# Substitutions at a mixed-charge groove and strand edge

This site poses a mixed problem: greasy patches sit among acids and bases, beside a strand edge whose backbone can still hydrogen-bond. A binder must cover the first, match the second and line up with the third. The target was a bacterial isochorismatase-like domain-containing protein, and the binder a 75-residue minibinder.

Target sequence: MHTIKMSAAALERGKKNRGGRDHAFETFDPARTAHVIVDLQNGFMEEGAVSEIPVARDIVPNVNALSQAIRAAGGTNIFLRYTYDPNEKIAWTSWYGDMLGTPFSEGLRKGFAAGEHDHALWPELDVAEGEPVLDKTRFSGFTQGTCDLHKVLQELDVDTVLITGTVTNCCSEATARDAQQLSYKVIFLSDGNAALNDDEHNGTLDSLYPVFADVRTTKEVIGLLNAGAATRTAAE

Starting binder sequence: MLERMLRLVETNPDLTLEEARAILLEGMRIAEAAARSGDPGAREEEELARRIHRAAKRRFLRLMAKEEGFGFAER

Predicted complex (target, then binder):
Amino acid sequence: MHTIKMSAAALERGKKNRGGRDHAFETFDPARTAHVIVDLQNGFMEEGAVSEIPVARDIVPNVNALSQAIRAAGGTNIFLRYTYDPNEKIAWTSWYGDMLGTPFSEGLRKGFAAGEHDHALWPELDVAEGEPVLDKTRFSGFTQGTCDLHKVLQELDVDTVLITGTVTNCCSEATARDAQQLSYKVIFLSDGNAALNDDEHNGTLDSLYPVFADVRTTKEVIGLLNAGAATRTAAE
Amino acid sequence: MLERMLRLVETNPDLTLEEARAILLEGMRIAEAAARSGDPGAREEEELARRIHRAAKRRFLRLMAKEEGFGFAER
Repeated sequence: MHTIKMSAAALERGKKNRGGRDHAFETFDPARTAHVIVDLQNGFMEEGAVSEIPVARDIVPNVNALSQAIRAAGGTNIFLRYTYDPNEKIAWTSWYGDMLGTPFSEGLRKGFAAGEHDHALWPELDVAEGEPVLDKTRFSGFTQGTCDLHKVLQELDVDTVLITGTVTNCCSEATARDAQQLSYKVIFLSDGNAALNDDEHNGTLDSLYPVFADVRTTKEVIGLLNAGAATRTAAE
Repeated sequence: MLERMLRLVETNPDLTLEEARAILLEGMRIAEAAARSGDPGAREEEELARRIHRAAKRRFLRLMAKEEGFGFAER
């Protein structure tokens, strides 16, 4: 589990932007909320895997608890998979050809093709029957023409997204930033995302909190979901 | 009426993608209106509408996954 150490400057700026509030999204409709679980796949999760993120194994109980709470509250869980597609219309050569060295690029392309072991969701994830599993061919789940995420969210009339998964400062962050720019309310789970180290993880939290997302723990968000349900069932 | 909607989404093998989406949105709309109402029976109506929304959403996502070619969790 990452140690959370957000900068005083980021916290102060974010609170000032929020007019003195710590959070912008204290209430949200669970029925209009999706829990977007980013890239919790064997290739990121397994010891020794091509793109292993060791902390990612530690967050699984938190991700599962949030998935269960969202399901109980009438929201939607959506699982994303980082995917190499050799037949996609626009090849991602700036990443696989230019940014990455040959051994790592080949490892990712072989491992994250559909049907491969590294591509499959981590078997310890709590995935209920009928929950969408969407492939994406970019870091963000919102890059146009590369994932059905935005289409699914729009068809369900979702206005709020909760972000968990890997890698905090890559696919999770890119997805959160794009969601905000598409006018979704974004809550980024500080103990539901994983990076290679605490510095990279906290760098994302500091980048997102001032303008892109609320940053909250899974316990806090589950509390908000449960409080809404309890309020509805209470008489008077 | 709401009981009939719930039965439709739970049991009709021929439910179309468009019908499932219409029902899930209607269920959500009814639940939201009932949540704001002080009328007698509004709480029971809200509860039933939320059940309809959840059931229709499950049907919709399965149908959409088939049409769009993306995966969904199986039992």

On the target, L156, P132, V152 and L134 supplied the greasy surface. E155, E129, D148 and D157 were acidic, K151 and R232 basic, and G130 to V133 formed the strand edge. The binder met them with its second and third helices and a short C-terminal strand. Both the structures and the binding outcomes here were computed from predicted interfaces; nothing was measured.

Each candidate was compared with the reference, the best design so far, beginning with the starting binder.

## L25F and F72H

On the binder's second helix, L25 made only slight contact with target E155 and D157. On its C-terminal strand, F72 lay against G130. This candidate carried the substitutions L25F and F72H.

The predicted effect of L25F with F72H on binding was strongly detrimental, so the reference stayed. F25 reached L156 and D157, while H72 still rested on G130. Histidine's greater polarity may have suited that spot poorly, but the pair leaves the blame unassigned.

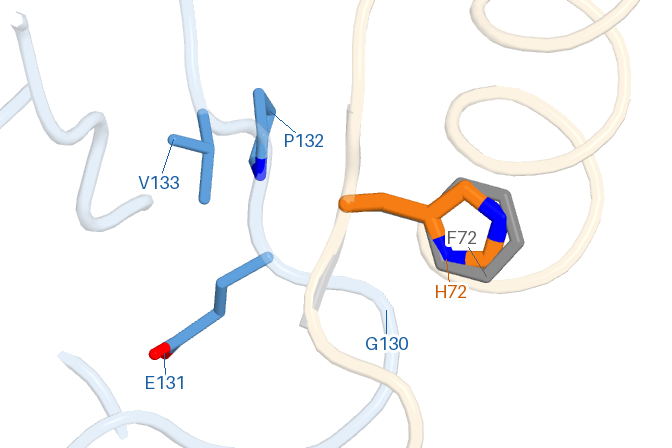
F72H beside target residues G130, E131, P132 and V133, with the old side chain in gray, the new one in orange and the target's residues in blue. Each close-up shows one of several predicted models, with close polar atoms joined by dashes; a bond that most other predictions lack is treated as absent in the text.

## M28D and R50E

M28, on the second helix, packed against target A31, R32 and D157. R50, on the third, lay along R232 despite their like charges. The substitutions were M28D and R50E.

What this double substitution was predicted to do to binding, relative to the reference, was reduce it greatly; the reference was kept. D28 formed a salt bridge with R232 but sat near the like-charged D29, and E50 hardly met R232. Putting a charge where a greasy side chain had packed was probably costly.

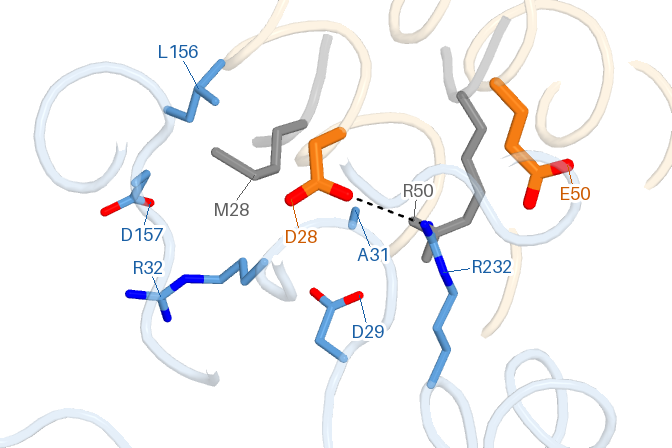
M28D and R50E near target residues D29, A31, R32, L156, D157 and R232.

## K57R and A73S

K57, central on the third helix, hydrogen-bonded to the backbone of target G74 and G75 and to T76, and packed on L156. A73, on the strand, paired backbone to backbone with G130 and E131 and touched E129. The substitutions were K57R and A73S.

This variant was modelled against the reference, and its binding was judged far worse. The reference did not change. R57 kept the glycine bonds but lost the one to T76; S73 kept its backbone pairing but not its contact with E129. The missing T76 bond may have contributed.

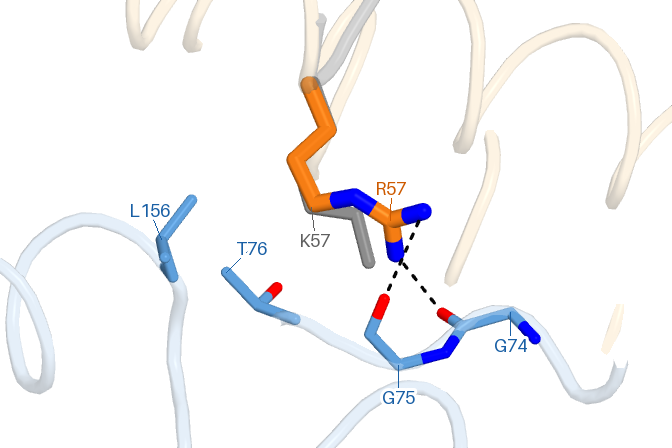
K57R beside target residues G74, G75, T76 and L156.

## F60L

F60, on the third helix, packed on target E155 and L156. Here F60L was the only substitution.

The predicted effect of F60L on binding was favorable, and this candidate became the new reference. L60 touched only E155, yet the binder's R21 gained a hydrogen bond to the backbone of Q154, and F72 spread onto E131 and P132. The smaller side chain may have let its neighbors settle better.

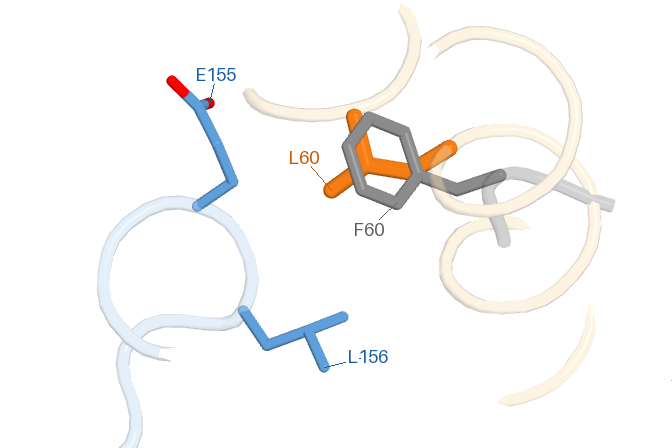
F60L beside target residues E155 and L156.

## R50F

R50 still lay against the like-charged R232 of the target. R50F was tested alone.

What R50F was predicted to do to binding, relative to the reference, was essentially nothing, and the reference was retained. F50 also packed on R232, while M28 lost its contact with D157. Removing the like charge seems to have brought little net benefit.

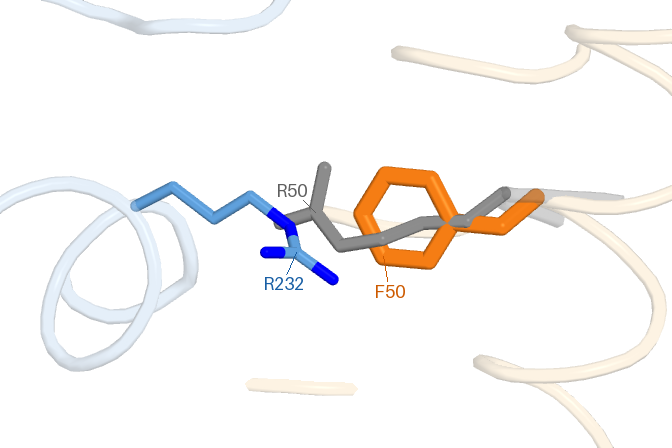
R50F beside target residue R232.

## F72R and R75F

F72 now packed on target G130, E131 and P132, and R75, near the binder's C-terminus, touched V127. The substitutions were F72R and R75F.

Set against the reference in the model, this variant's binding was judged far worse, so it was not carried forward. The whole pose shifted: R72 made a salt bridge with D85 and a backbone pairing with D135, while F75 packed on P132. Arginine's charge probably drew the strand toward the acid at D85, away from its former place.

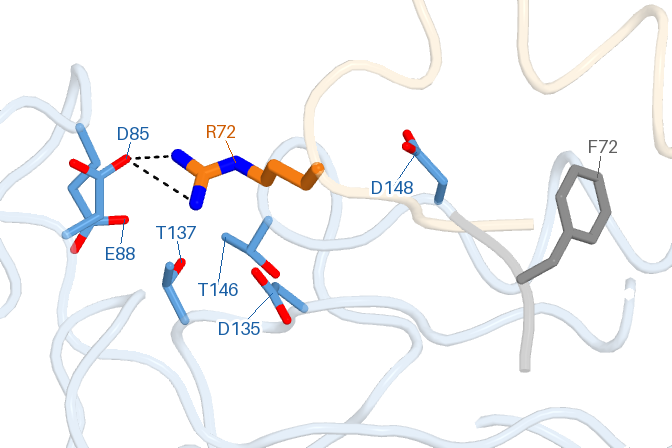
F72R near target residues D85, E88, D135, T137, T146 and D148, with the old binder laid onto the new pose.

## L24W and F72V

L24, on the second helix, packed on target L156, and F72 covered G130, E131 and P132. The substitutions were L24W and F72V.

The predicted effect of L24W with F72V on binding was severely detrimental, and the reference remained. W24 still met L156, and V72 kept G130 and E131. R62 gained a salt bridge with E129, but R21 lost its bond to the Q154 backbone. Tryptophan's bulk may have been hard to accommodate, though this pair alone cannot show it.

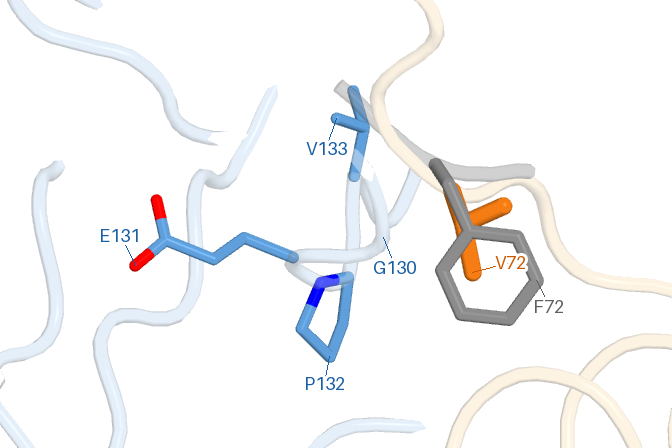
F72V beside target residues G130, E131, P132 and V133.

## L17A and A73L

L17, on the second helix, only grazed target E155. A73 touched V127 and paired through its backbone with E131. The substitutions were L17A and A73L.

What this pair was predicted to do to binding, relative to the reference, was reduce it, so the reference stood. A17 had no steady contact. L73 packed on V133, but the backbone pairing with E131 was gone. The bulkier side chain may have disturbed the strand's alignment.

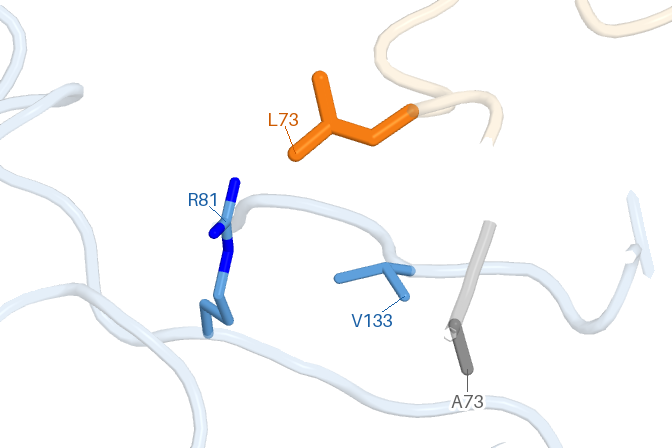
A73L beside target residues R81 and V133, with the old binder laid onto the new pose.

## E32R and M64Y

The binder's E32, on the second helix, sat near the like-charged D29 of the target. M64, on the third, packed on K151, V152 and E155. The substitutions were E32R and M64Y.

In the computed comparison with the reference, this variant's binding was judged far worse; the reference was unchanged. The new arginine paired with D29 but sat close to the target's own R32. Y64 kept V152 and E155 and lost K151. Methionine's flexible, greasy chain may suit that mixed patch better than tyrosine.

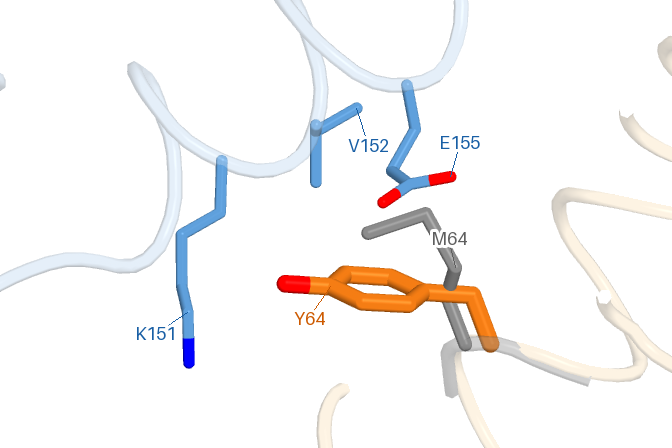
M64Y beside target residues K151, V152 and E155.

## R21Y

R21, on the second helix, made a salt bridge with target E155 and hydrogen bonds to the backbone of Q154 and E155. R21Y was tested alone.

The predicted effect of R21Y on binding was highly detrimental, and the reference was kept. The model no longer placed the binder with confidence, so any contacts of Y21 cannot be read. Tyrosine lacks the positive charge that had paired with E155, a likely cause.

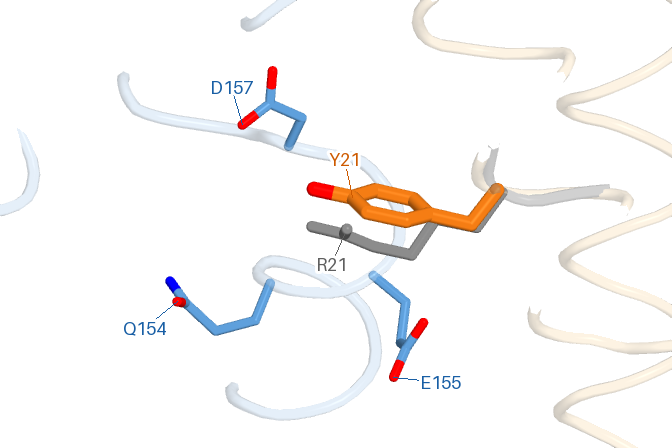
R21Y near target residues Q154, E155 and D157.

## L61F and E68R

L61, on the third helix, packed on target P132 and L156. E68, near that helix's end, held a salt bridge with K151 while lying close to the like-charged D148. The substitutions were L61F and E68R.

What this pair was predicted to do to binding, relative to the reference, was reduce it sharply. The reference held. F61 reached more of the surface, adding T76 and V152. R68 paired with E155 but now faced K151 with a like charge, which may explain part of the loss.

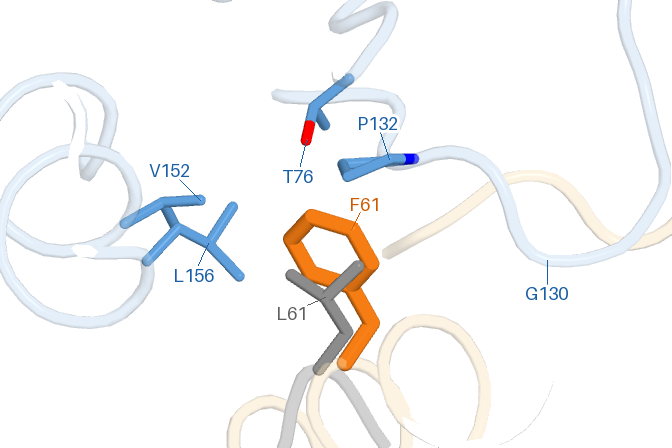
L61F beside target residues T76, G130, P132, V152 and L156.

## R50H and F70Y

R50 packed on target R232. F70, in the loop before the strand, lay on P132, L134, D148 and V152. The substitutions were R50H and F70Y.

Modelled alongside the reference, this variant's binding was judged worse, and the reference continued. H50 still touched R232, but Y70 moved to K151, V152 and E155, leaving P132 and L134. Tyrosine's added polarity may have fitted that greasy pocket less well.

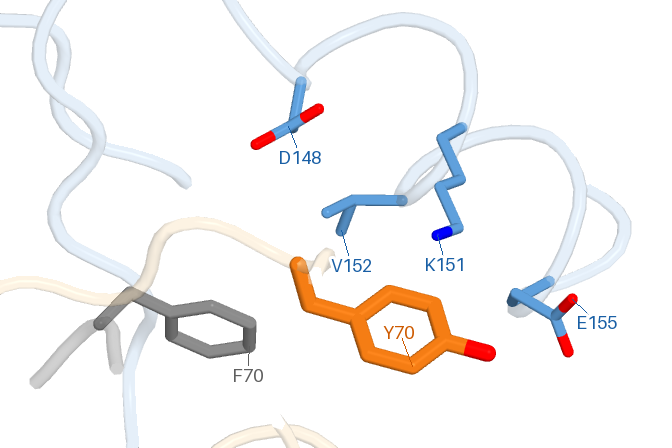
F70Y near target residues D148, K151, V152 and E155, with the old binder laid onto the new pose.

## E47I and F72V

E47, on the third helix, had no steady target contact, and F72 packed on G130, E131 and P132. The substitutions were E47I and F72V.

The predicted effect of E47I with F72V on binding was favorable, and the pair entered the reference. I47 also touched nothing steadily, and V72 kept only G130. K57 gained packing on T76, and R62 a salt bridge with E129. Those gains had also appeared when F72V accompanied L24W, so they do not explain the result by themselves.

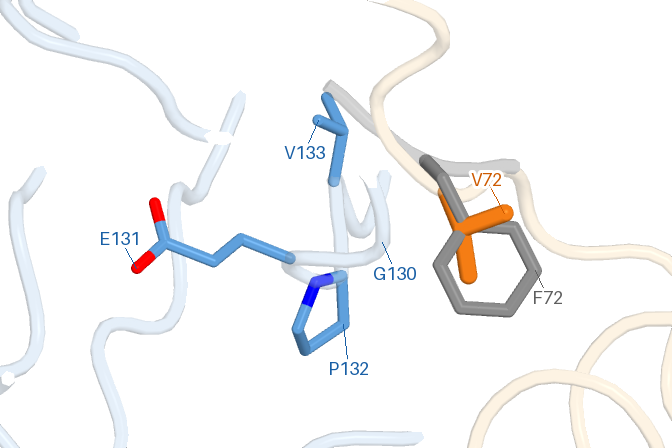
F72V beside target residues G130, E131, P132 and V133.

## E32A and G71S

The binder's E32 formed a salt bridge with target R232 but sat near the like-charged D29. G71, at the start of the strand, paired backbone to backbone with V133. The substitutions were E32A and G71S.

What this pair was predicted to do to binding, relative to the reference, was improve it, and it became the new reference. A32 made no steady contact, S71 kept the pairing with V133, and R54 gained a salt bridge with E236. Relief of the repulsion at D29 may have helped, though the share of each substitution is unknown.

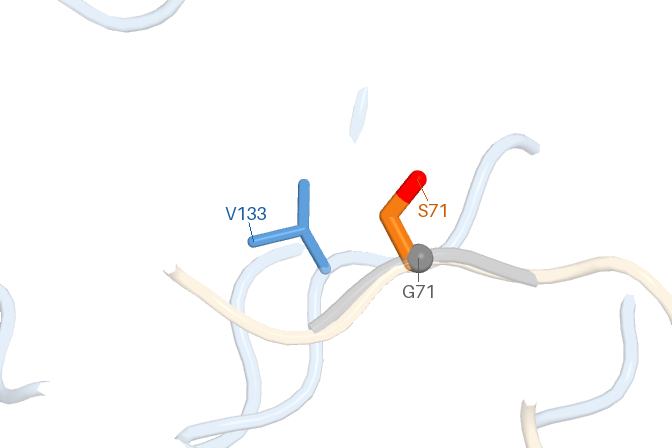
G71S beside target residue V133.

## R54Q and L61Y

R54, on the third helix, now held a salt bridge with target E236, while L61 packed on P132 and L156. The substitutions were R54Q and L61Y.

Weighed computationally against the reference, this variant's binding was judged far worse, and the reference stayed in place. Q54 only brushed G74. Y61 hydrogen-bonded to T76 and also packed on E131, yet K57 lost its contact with T76. Uncharged glutamine could not replace the salt bridge with E236, a plausible part of the loss.

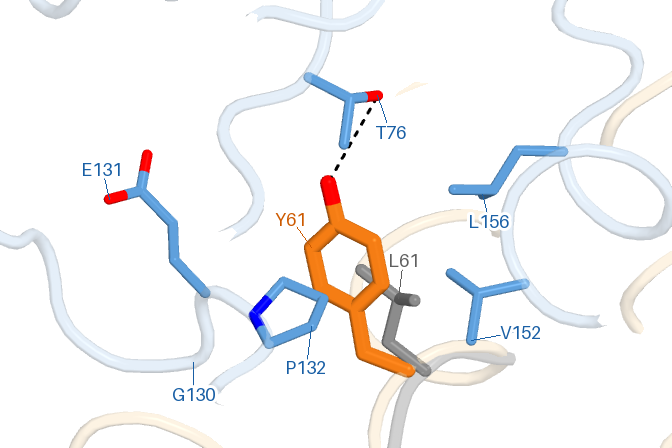
L61Y beside target residues T76, G130, E131, P132, V152 and L156.

## The design carried to the end

The overall best was the candidate made with E32A and G71S, which also carried F60L, E47I and F72V. Its predicted binding was far better than the starting binder's.

Final binder sequence: MLERMLRLVETNPDLTLEEARAILLEGMRIAAAAARSGDPGAREEEILARRIHRAAKRRLLRLMAKEEGFSVAER

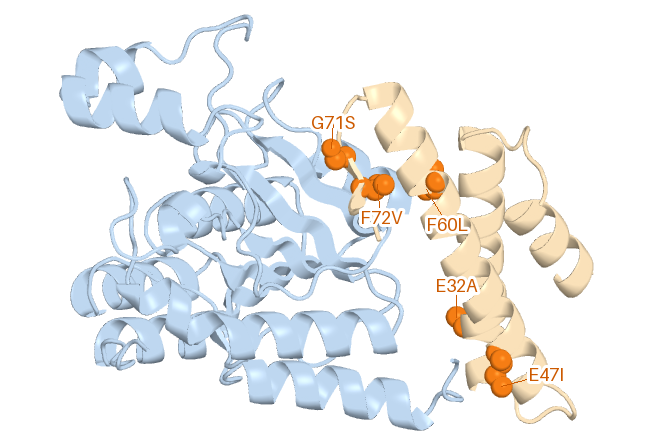
The whole final complex, with the target in pale blue, the binder in pale orange and the side chains that differ from the start as orange spheres.

## What this target wants from a binder

The clearest lessons come from substitutions tested alone. The predictions favor a positively charged arginine at position 21, facing E155, and leucine over phenylalanine at 60. Position 50 appears tolerant, since arginine and phenylalanine were predicted to bind about equally.

The rest is more tentative, because substitutions came in pairs. The predictions favor keeping K57 against G74, G75 and T76, and compact, greasy L61 over P132 and L156; both aromatic replacements there fell in losing pairs, despite wider contact. They also favor M28, M64 and F70 as greasy cover, and E68 opposite K151.

Along the strand, backbone pairing with G130, E131 and V133 recurs in the best design. Small A73 looks preferable to serine or leucine, and S71 is compatible with the pairing. At 72, valine fared well in one pair and badly in another, so its partner mattered; histidine and arginine appeared only in losing pairs.

What to avoid, on these predictions, is placing like charges together near D29 or K151, giving up the arginine at 21, or adding bulk merely to touch more surface.